# Designing a minibinder against an MD-2-related lipid-recognition protein

The target was an MD-2-related lipid-recognition domain-containing protein from Calyptratae.

Target sequence: MNIRLIWWTVIATLASKRLCGFKTKFTNLQCDEFDKPFATFKTCRLKALSRHQVSLNVHVQLHQVPVNNVTINAQLLRKGYDNGYKPFMYNNTADFCQFLKSSSRYMFWKIIFFKIVRPISNINHSCPFDHDIIVKDLILDSSMLELMPFPTNEYMVRLKVAAYNHYKAEVRVYLSIYD

Starting minibinder: DESPDEEFERVLRRINRGGDDDEEADDELIERYGDPSSIVFLVTNAKPPNPNAYRILFRFLRRLVAAGDADGARQVLDGIEFLPERDRRELDAL

Predicted starting complex, target first:
């Protein structure tokens, strides 16, 4: 019996079981405006649907359209031993208009956006944007856990949004991965 | 052409095949995806334990350090530190 074949069999079995029993849900949402004449949040709310299911709802009014210059910093943070949030694995800044058009860069964020966010939002085209930005009833489910095979803990995604080289908004999305 | 999901699955299958890949294959992957988020995401989704994942991360880390990209290097180090903990937890759950 080849020892490497035995190891690959054990690895395959472990991989097939890693998602069993874990749950995830949104736990908090914070939206900050830094240029109200440019953009404001009409909606920034979590809605509890059940004990284990929370929907995220965001509605941004754009007051100075068309918008064709957007940079987003997306950062993942994890609650540390001291209960503070610490940087964890992903911190990336992208030209969002380019991000929406192309290609292979920022694969973690791209998969999250195209698989999870785009289907329940009107961010379904590249720049320019001449309409409000709406994310309606985003709910975390098991497909998210396949993309984020992280330990049970509290996590935060921080989105810093700039347009025309000026900071416009920040969105902090809190979520829990638990048994 | 190819959707992001199809591209992800194709590249992941390449990493998951096992065995030794040559330096050219590692370099092609790093050049194609080029950013820390893509490389860390791909290799941390490989089947654990995966020696290809560690090899790719260390190779990319050396390139980021040589380029003076401290933020990129930190992201790759987080991936390197994460893999042993995930692999241990998966084994213990068995």
């Amino acid at each position: 019996m080849n020892i490497r074949l035995i190891w690959w069999t054990v690895i395959a079995t472990l991989a097939s079981k890693r998602l069993c029993g874990f749950k995830t849900k949104f736990t908090n949402l914070q939206c900050d405006e830094f240029d109200k004449p440019f953009a404001t949040f009409k909606t920034c709310r979590l809605k509890a649907l059940s004990r284990h299911q929370v929907s995220l709802n965001v509605h941004v009014q754009l007051h100075q359209v068309p918008v064709n210059n957007v940079t987003i910093n997306a950062q993942l943070l994890r609650k540390g031993y001291d209960n503070g949030y610490k940087p964890f694995m992903y911190n990336n800044t992208a030209d969002f208009c380019q991000f929406l058009k192309s290609s292979s860069r920022y694969m973690f964020w791209k998969i999250i956006f195209f698989k999870i966010v785009r289907p329940i939002s009107n961010i379904n085209h590249s720049c320019p944007f001449d309409h409000d930005i709406i994310v309606k009833d985003l709910i975390l489910d098991s497909s998210m856990l396949e993309l984020m095979p992280f330990p049970t803990n509290e996590y935060m995604v921080r989105l810093k949004v700039a347009a025309y080289n000026h900071y416009k908004a920040e969105v902090r999305v809190y979520l829990s991965i638990y048994d | 052409d190819e959707s992001p999901d199809e591209e992800f699955e194709r590249v992941l299958r390449r990493i998951n095949r096992g065995g030794d890949d040559d330096e050219e294959a590692d370099d092609e992957l790093i050049e194609r995806y080029g950013d820390p988020s893509s490389i860390v995401f791909l290799v941390t989704n490989a089947k654990p334990p995966n020696p290809n994942a560690y090899r790719i991360l260390f190779r990319f880390l050396r390139r980021l350090v040589a380029a003076g990209d401290a933020d990129g290097a930190r992201q790759v180090l987080d991936g390197i530190e994460f893999l042993p903990e995930r692999d241990r937890r998966e084994l213990d759950a068995l």

All structures and binding effects here were predicted by computation, and none was measured experimentally.

## Hydrogen bonds to the target's loops

The first mutant combined Glu7→Gln and Asp35→Leu, and its predicted binding outcome was a large loss against the starting design, which remained the parent. Glu7, in the binder's first helix, had rested against target Met107. Asp35, in a binder loop, had lain against target Arg105 and Tyr106 and hydrogen-bonded to the Tyr106 backbone. The mutant could not be placed reliably on the target. Leucine's side chain cannot accept a hydrogen bond, a plausible cause, although the two swaps were not separated.

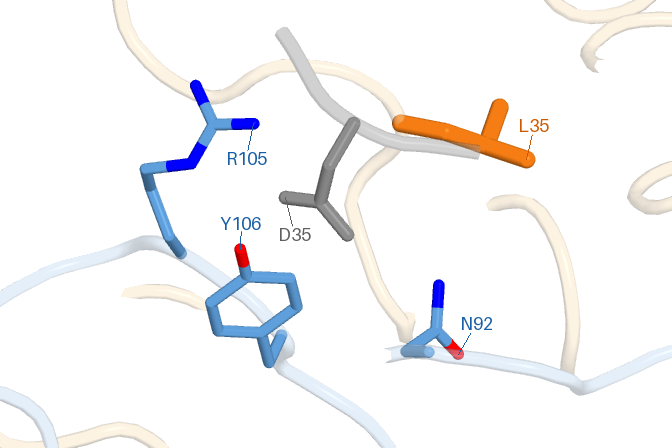
Asp35→Leu laid onto the parent's pose, with the old side chain gray, the new one orange, and target Asn92, Arg105 and Tyr106 blue. Each close-up shows one of several predicted models, with close polar atoms joined by dashes; only those that persist from model to model count as bonds in the text.

Against the parent, Tyr54→Arg with Asp78→Ser was predicted to make a poorer binder. Tyr54, in binder helix 4, had no lasting contact with the target, whereas Asp78, in helix 5, had leaned on target Met89 and hydrogen-bonded to its backbone. No dependable pose emerged. Serine may have been too short to keep that bond, or replacing the tyrosine may have disturbed the binder's own packing.

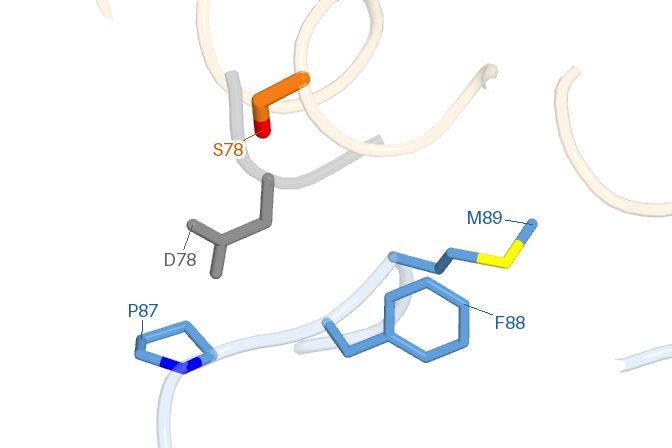
Asp78→Ser beside target Pro87, Phe88 and Met89.

## The far end of helix 5

For this binder, Arg89→Ala was predicted to be roughly binding-neutral and was not kept. The arginine had only grazed target Pro151, and alanine made no consistent contact, so there was probably little to lose. A salt bridge appeared between binder Glu85 and target Arg78 without a net benefit.

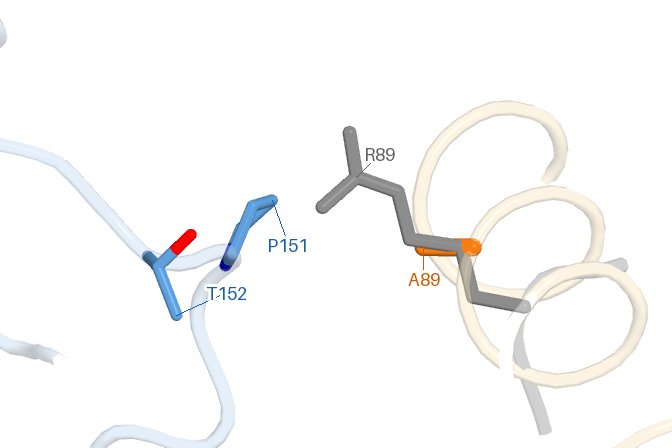
Arg89→Ala near target Pro151 and Thr152.

Following Leu91→Phe, modelled binding was essentially unaltered, and the parent stayed. Neither side chain touched the target consistently, which suggested that the larger aromatic group had no target surface to bury itself against.

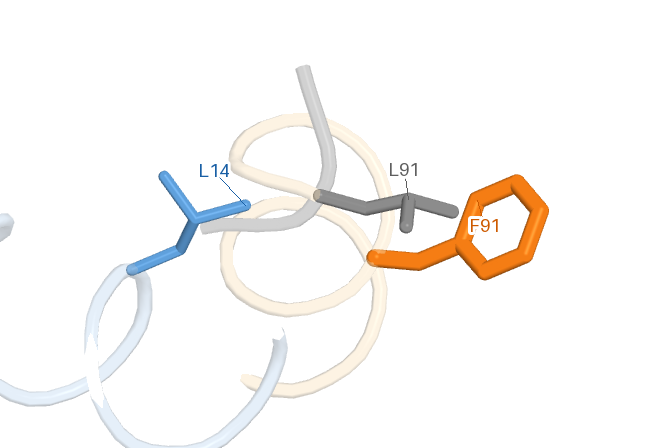
Leu91→Phe near target Leu14.

## The target's hydrophobic surface

The predicted outcome for Phe41→Arg, compared with the parent, was a large loss of binding. From binder helix 3, the phenylalanine had nestled among target Tyr90, Met107, Phe108, Ile111 and Leu147. With arginine, the binder found no reliable placement. The swap took an aromatic ring from a hydrophobic pocket and offered a charge in return, which would probably be costly to strip of water and bury there.

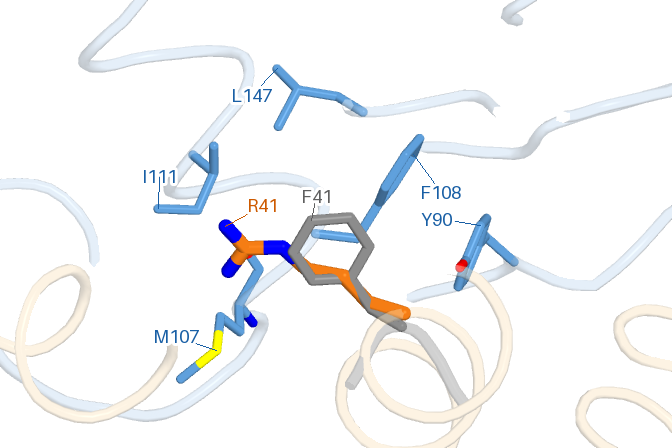
Phe41→Arg laid onto the parent's pose among target Tyr90, Met107, Phe108, Ile111 and Leu147.

Arg32→Glu with Phe82→Leu was predicted to make a better binder, and this mutant became the parent. Position 32, in binder helix 2, only brushed target Ser104 with either charge. In helix 5, Leu82 kept the phenylalanine's contacts with target Met89, Phe150 and Pro151 but gave up Phe88, which binder Asp78 now touched. Binder Ser37 gained a hydrogen bond to target Asn92, while binder Leu42 and Thr44 eased away from target Met107 and Met89, respectively.

The smaller leucine may have let helix 5 settle differently, and glutamate may have suited the neighborhood of positively charged target Arg105. Neither swap was tested alone, so the credit belonged to the pair.

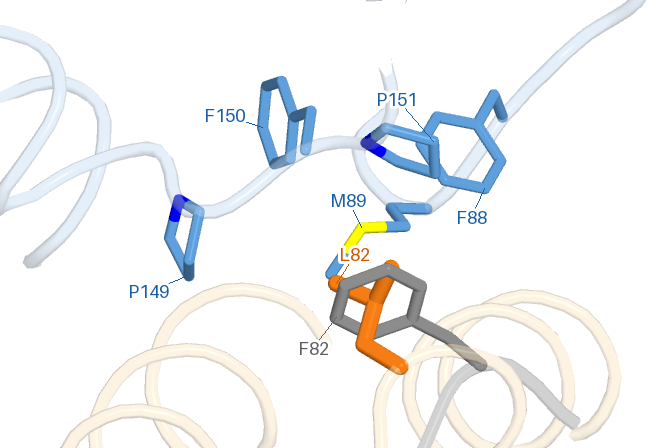
Phe82→Leu beside target Phe88, Met89, Pro149, Phe150 and Pro151.

## Around the target's Arg105 to Lys115 stretch

For the new parent, Asp35→Thr with Gly79→Phe hindered predicted binding. Binder Thr35 lay against target Arg105 and Tyr106 but lacked the aspartate's hydrogen bond to the Tyr106 backbone. In helix 5, Phe79 pressed on target Met89, which glycine had scarcely reached. The binder shifted, and its Gly34 backbone and Ser38 formed hydrogen bonds with target Arg105. Ser38 lost its own bond to the Tyr106 backbone, and binder Leu82 left target Phe150. Either the missing carboxylate or the added bulk could have driven the movement.

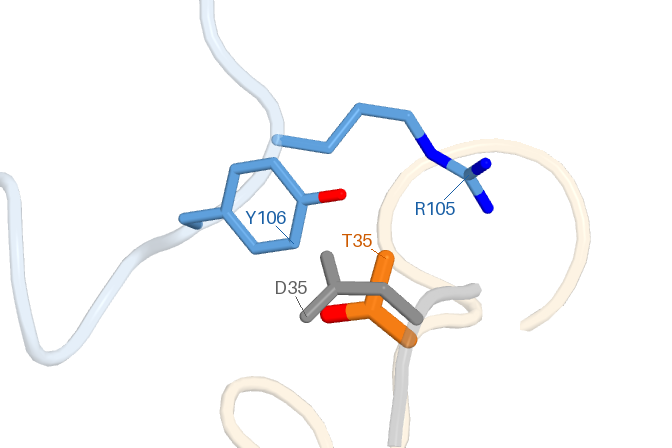
Asp35→Thr near target Arg105 and Tyr106, with the parent laid onto the new pose.

After Asp5→Asn, computed binding was about the same, and the swap was set aside. Both residues, in binder helix 1, merely skimmed target Ile111 and Lys115. The negative charge apparently contributed little despite the nearby lysine.

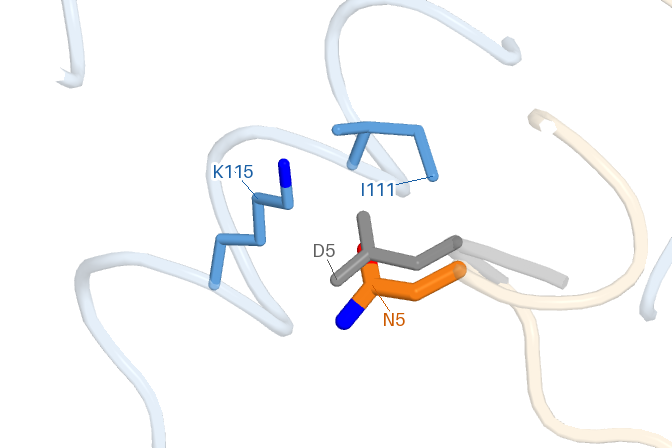
Asp5→Asn near target Ile111 and Lys115.

The predicted outcome for Asp35→Ile was a large loss relative to the parent. Where aspartate had touched target Tyr106 and bonded to its backbone, isoleucine left the binder without a trustworthy pose. This single swap isolated position 35. Together with the leucine and threonine mutants, it suggested that the binder loop needed aspartate's compact, charged hydrogen-bond acceptor, which neither a hydrocarbon nor a short hydroxyl side chain appeared to replace.

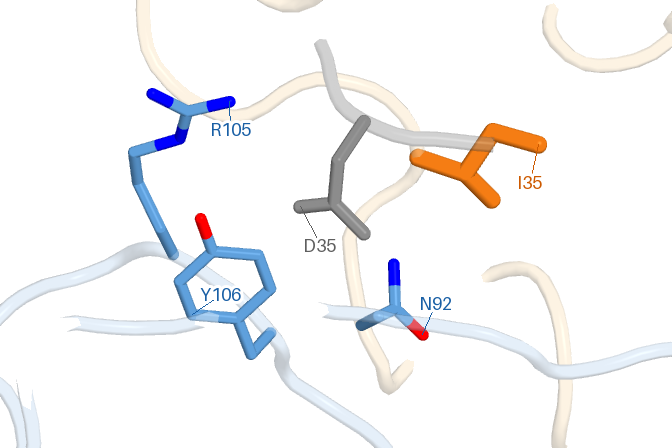
Asp35→Ile laid onto the parent's pose near target Asn92, Arg105 and Tyr106.

## Along the target's Pro87 to Asn92 stretch

Arg74→Met was predicted to leave binding much as it was, and the parent was retained. The arginine, in binder helix 5, had made only glancing contact with target Pro87, Phe88 and Met89, and methionine made none that persisted. Binder Leu42 regained target Met107, with no evident advantage.

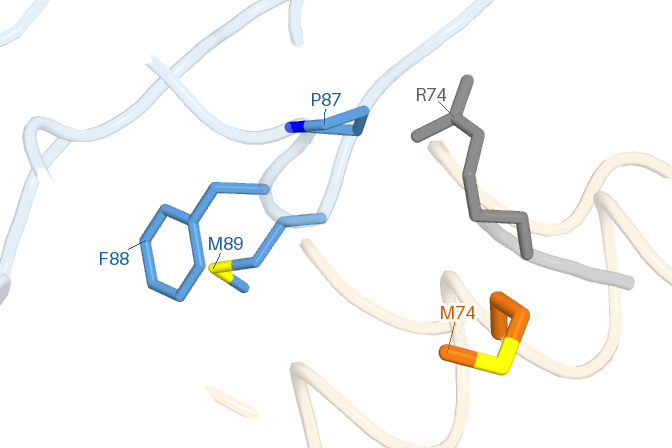
Arg74→Met beside target Pro87, Phe88 and Met89.

Ser37→Asn with Gln75→Ala was about binding-neutral in the prediction and was not carried forward. In binder helix 3, Asn37 preserved serine's contact with target Tyr90 and its hydrogen bond to Asn92, while fitting more closely against Asn92. In helix 5, Ala75 lost glutamine's bond to the target Asn91 backbone and most of its contact with Met89. Binder Leu42 and Asn45 picked up target Met107 and Pro149, respectively. The gains may have offset the losses, or both swaps may have mattered little.

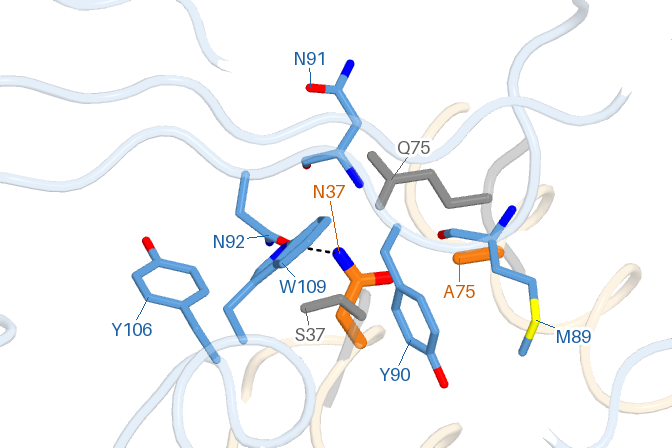
Ser37→Asn and Gln75→Ala with target Met89, Tyr90, Asn91, Asn92, Tyr106 and Trp109.

Following Ser37→Glu and Glu81→Pro, predicted binding was reduced. The longer Glu37 reached target Tyr90, Asn92, Tyr106, Phe108 and Trp109, trading serine's hydrogen bond to Asn92 for bonds to the backbone from Tyr106 to Phe108. Binder Pro81 lost glutamate's salt bridge to target Arg78. The binder moved, and its Glu7, Gln75 and Asp78 came away from target Met107, Met89 and Phe88, respectively.

Proline lacks a backbone amide hydrogen and may have distorted helix 5, or accommodating Glu37 may have displaced the binder. Richer contacts at one position did not ensure a better interface overall.

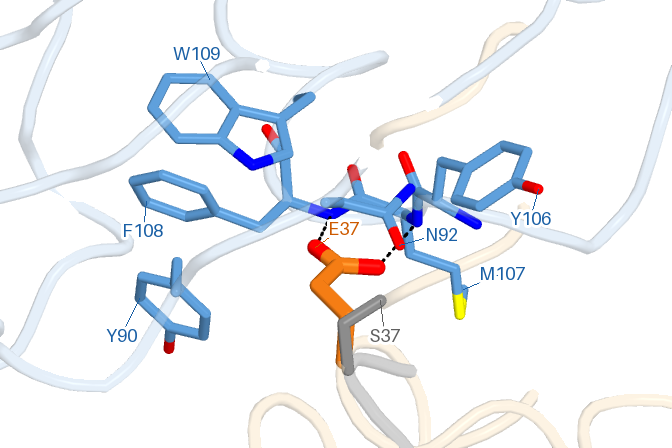
Ser37→Glu among target Tyr90, Asn92 and Tyr106 through Trp109, with the parent laid onto the new pose.

## The rim and the positions beyond it

Compared with the parent, the predicted outcome for Asp5→Trp was a wash, so it was not kept. Tryptophan settled against target Ile111, which aspartate had hardly touched, and binder Gln75 drew closer to target Asn91. As with asparagine, the result suggested a tolerant position at the edge of the interface.

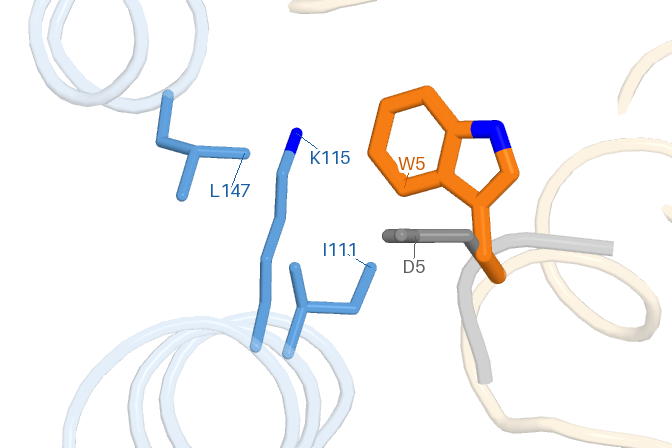
Asp5→Trp near target Ile111, Lys115 and Leu147.

Against the parent, Pro48→Ala was predicted to give a better binder, and it was carried forward. Neither residue in this binder loop held a contact with the target. Elsewhere, binder Leu42 returned to target Met107 and binder Gln75 spread onto target Tyr90 and Asn91, while binder Ser37 lost its hydrogen bond to target Asn92. Releasing proline's backbone constraint may have let the helices adjust, but the contacts did not settle the cause, since similar gains had appeared in neutral mutants.

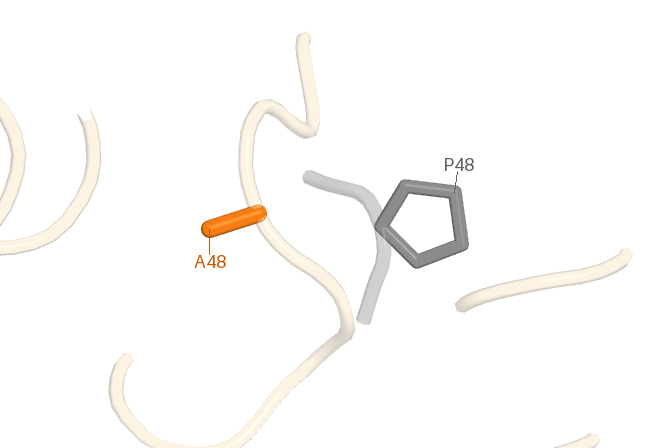
Pro48→Ala, with no target residue close enough to be drawn.

For this new parent, Thr44→Val was computed to be roughly binding-neutral and was not adopted. Threonine, in binder helix 3, had lightly touched target Met89, Tyr90 and Pro149. Valine, with a methyl replacing the hydroxyl, sat more firmly against Met89, and binder Glu90 formed a salt bridge with target Arg18. The site seemed to accept either of these similarly shaped side chains.

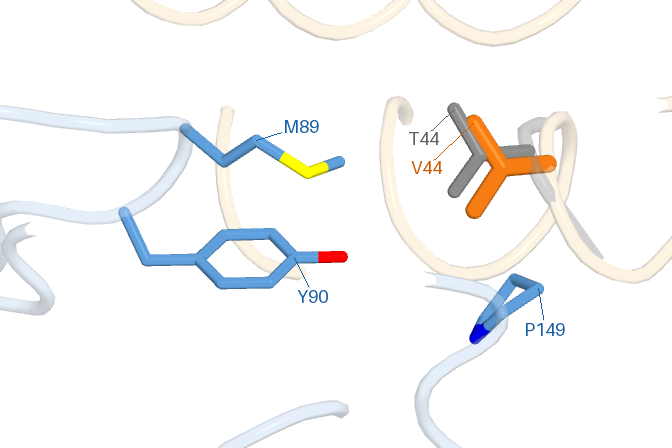
Thr44→Val beside target Met89, Tyr90 and Pro149.

Following Pro84→Met, predicted binding was enhanced, and the mutant became the parent. Position 84, in binder helix 5, had no sustained target contact before or after. Binder Phe8 gained target Leu147, and binder Tyr33 moved from target Ser104 to Arg105. Binder Asp35 left target Tyr106 and hydrogen-bonded to Asn92 instead, suggesting that its polar group mattered more than any one partner. Methionine generally suits a helix better than proline, so the benefit may have come indirectly, through the binder's shape.

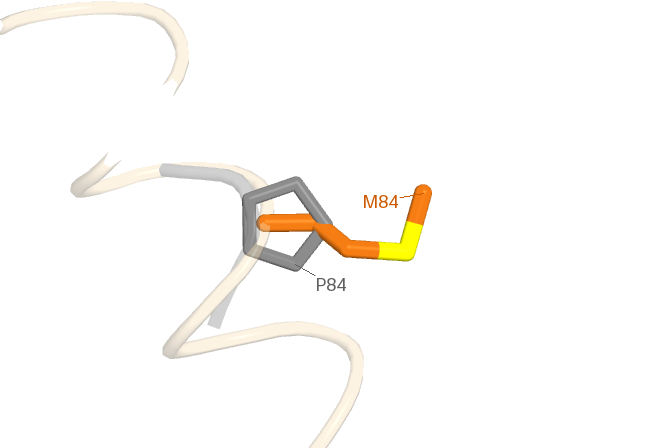
Pro84→Met, with no target residue near enough to be shown.

## The target-facing side of helix 5

The predicted outcome for Gln75→Val with Glu90→Leu was a large loss against that parent. Binder Gln75 had stretched along target Met89, Tyr90 and Asn91 and bonded to the Asn91 backbone, whereas valine reached only Met89. Binder Leu90 gave up glutamate's salt bridge to target Arg18 and just brushed Leu14. Binder Ser37 also moved its hydrogen bond from the target backbone at Asn91 to Met89.

Losing both polar interactions probably contributed, and branched valine may have suited the helix poorly. The loss could not be assigned to position 75 alone, particularly as alanine had been tolerated there alongside Asn37 in an earlier mutant.

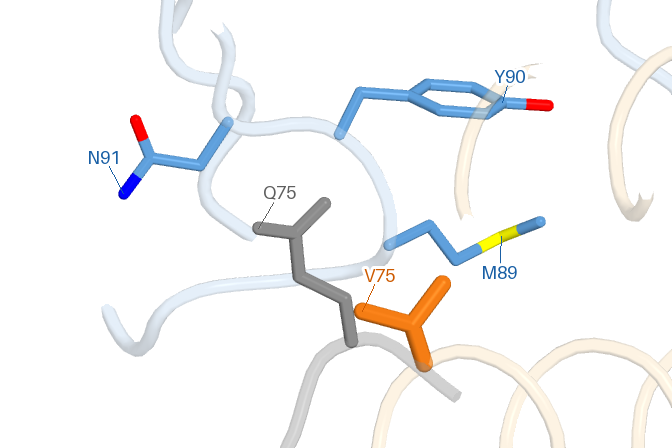
Gln75→Val beside target Met89, Tyr90 and Asn91.

## The whole interface

The best design carried Arg32→Glu, Pro48→Ala, Phe82→Leu and Pro84→Met. It was predicted to bind far better than the starting design, and its interface was modelled with confidence.

Final sequence: DESPDEEFERVLRRINRGGDDDEEADDELIEEYGDPSSIVFLVTNAKAPNPNAYRILFRFLRRLVAAGDADGARQVLDGIELLMERDRRELDAL

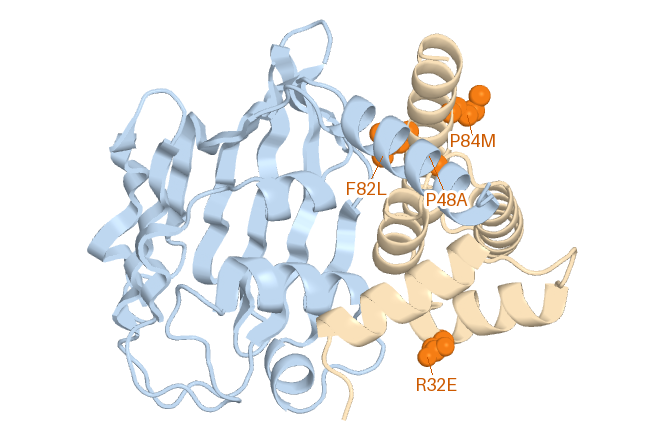
The final complex, with the target pale blue, the binder pale orange and the side chains that differ from the start as orange spheres.

The predictions favored a hydrophobic center, with binder Phe41 seated among target Tyr90, Phe108, Ile111 and Leu147. Around it, binder Phe8, Tyr33 and Leu42 covered target Met107, while binder Leu82 met target Met89, Pro149 and Phe150.

They also favored polar partners beside that center, most clearly aspartate at binder position 35. In the final model, binder Ser37 and Gln75 bonded to the target backbone at Asn91, and binder Arg74 and Asp78 did so at Met89. Binder Glu7, Glu81 and Glu90 paired with target Lys110, Arg78 and Arg18, respectively. The case for these residues was less certain than for Asp35, since most were changed only in double mutants and Arg74 had been replaceable earlier.

The predictions argued against arginine at binder position 41, hydrophobic side chains at 35, and removing the polar groups at 75 and 90 together. Swaps at 5, 44, 89 and 91 made little difference. Away from direct contact, they favored alanine at 48 and methionine at 84 over the original prolines.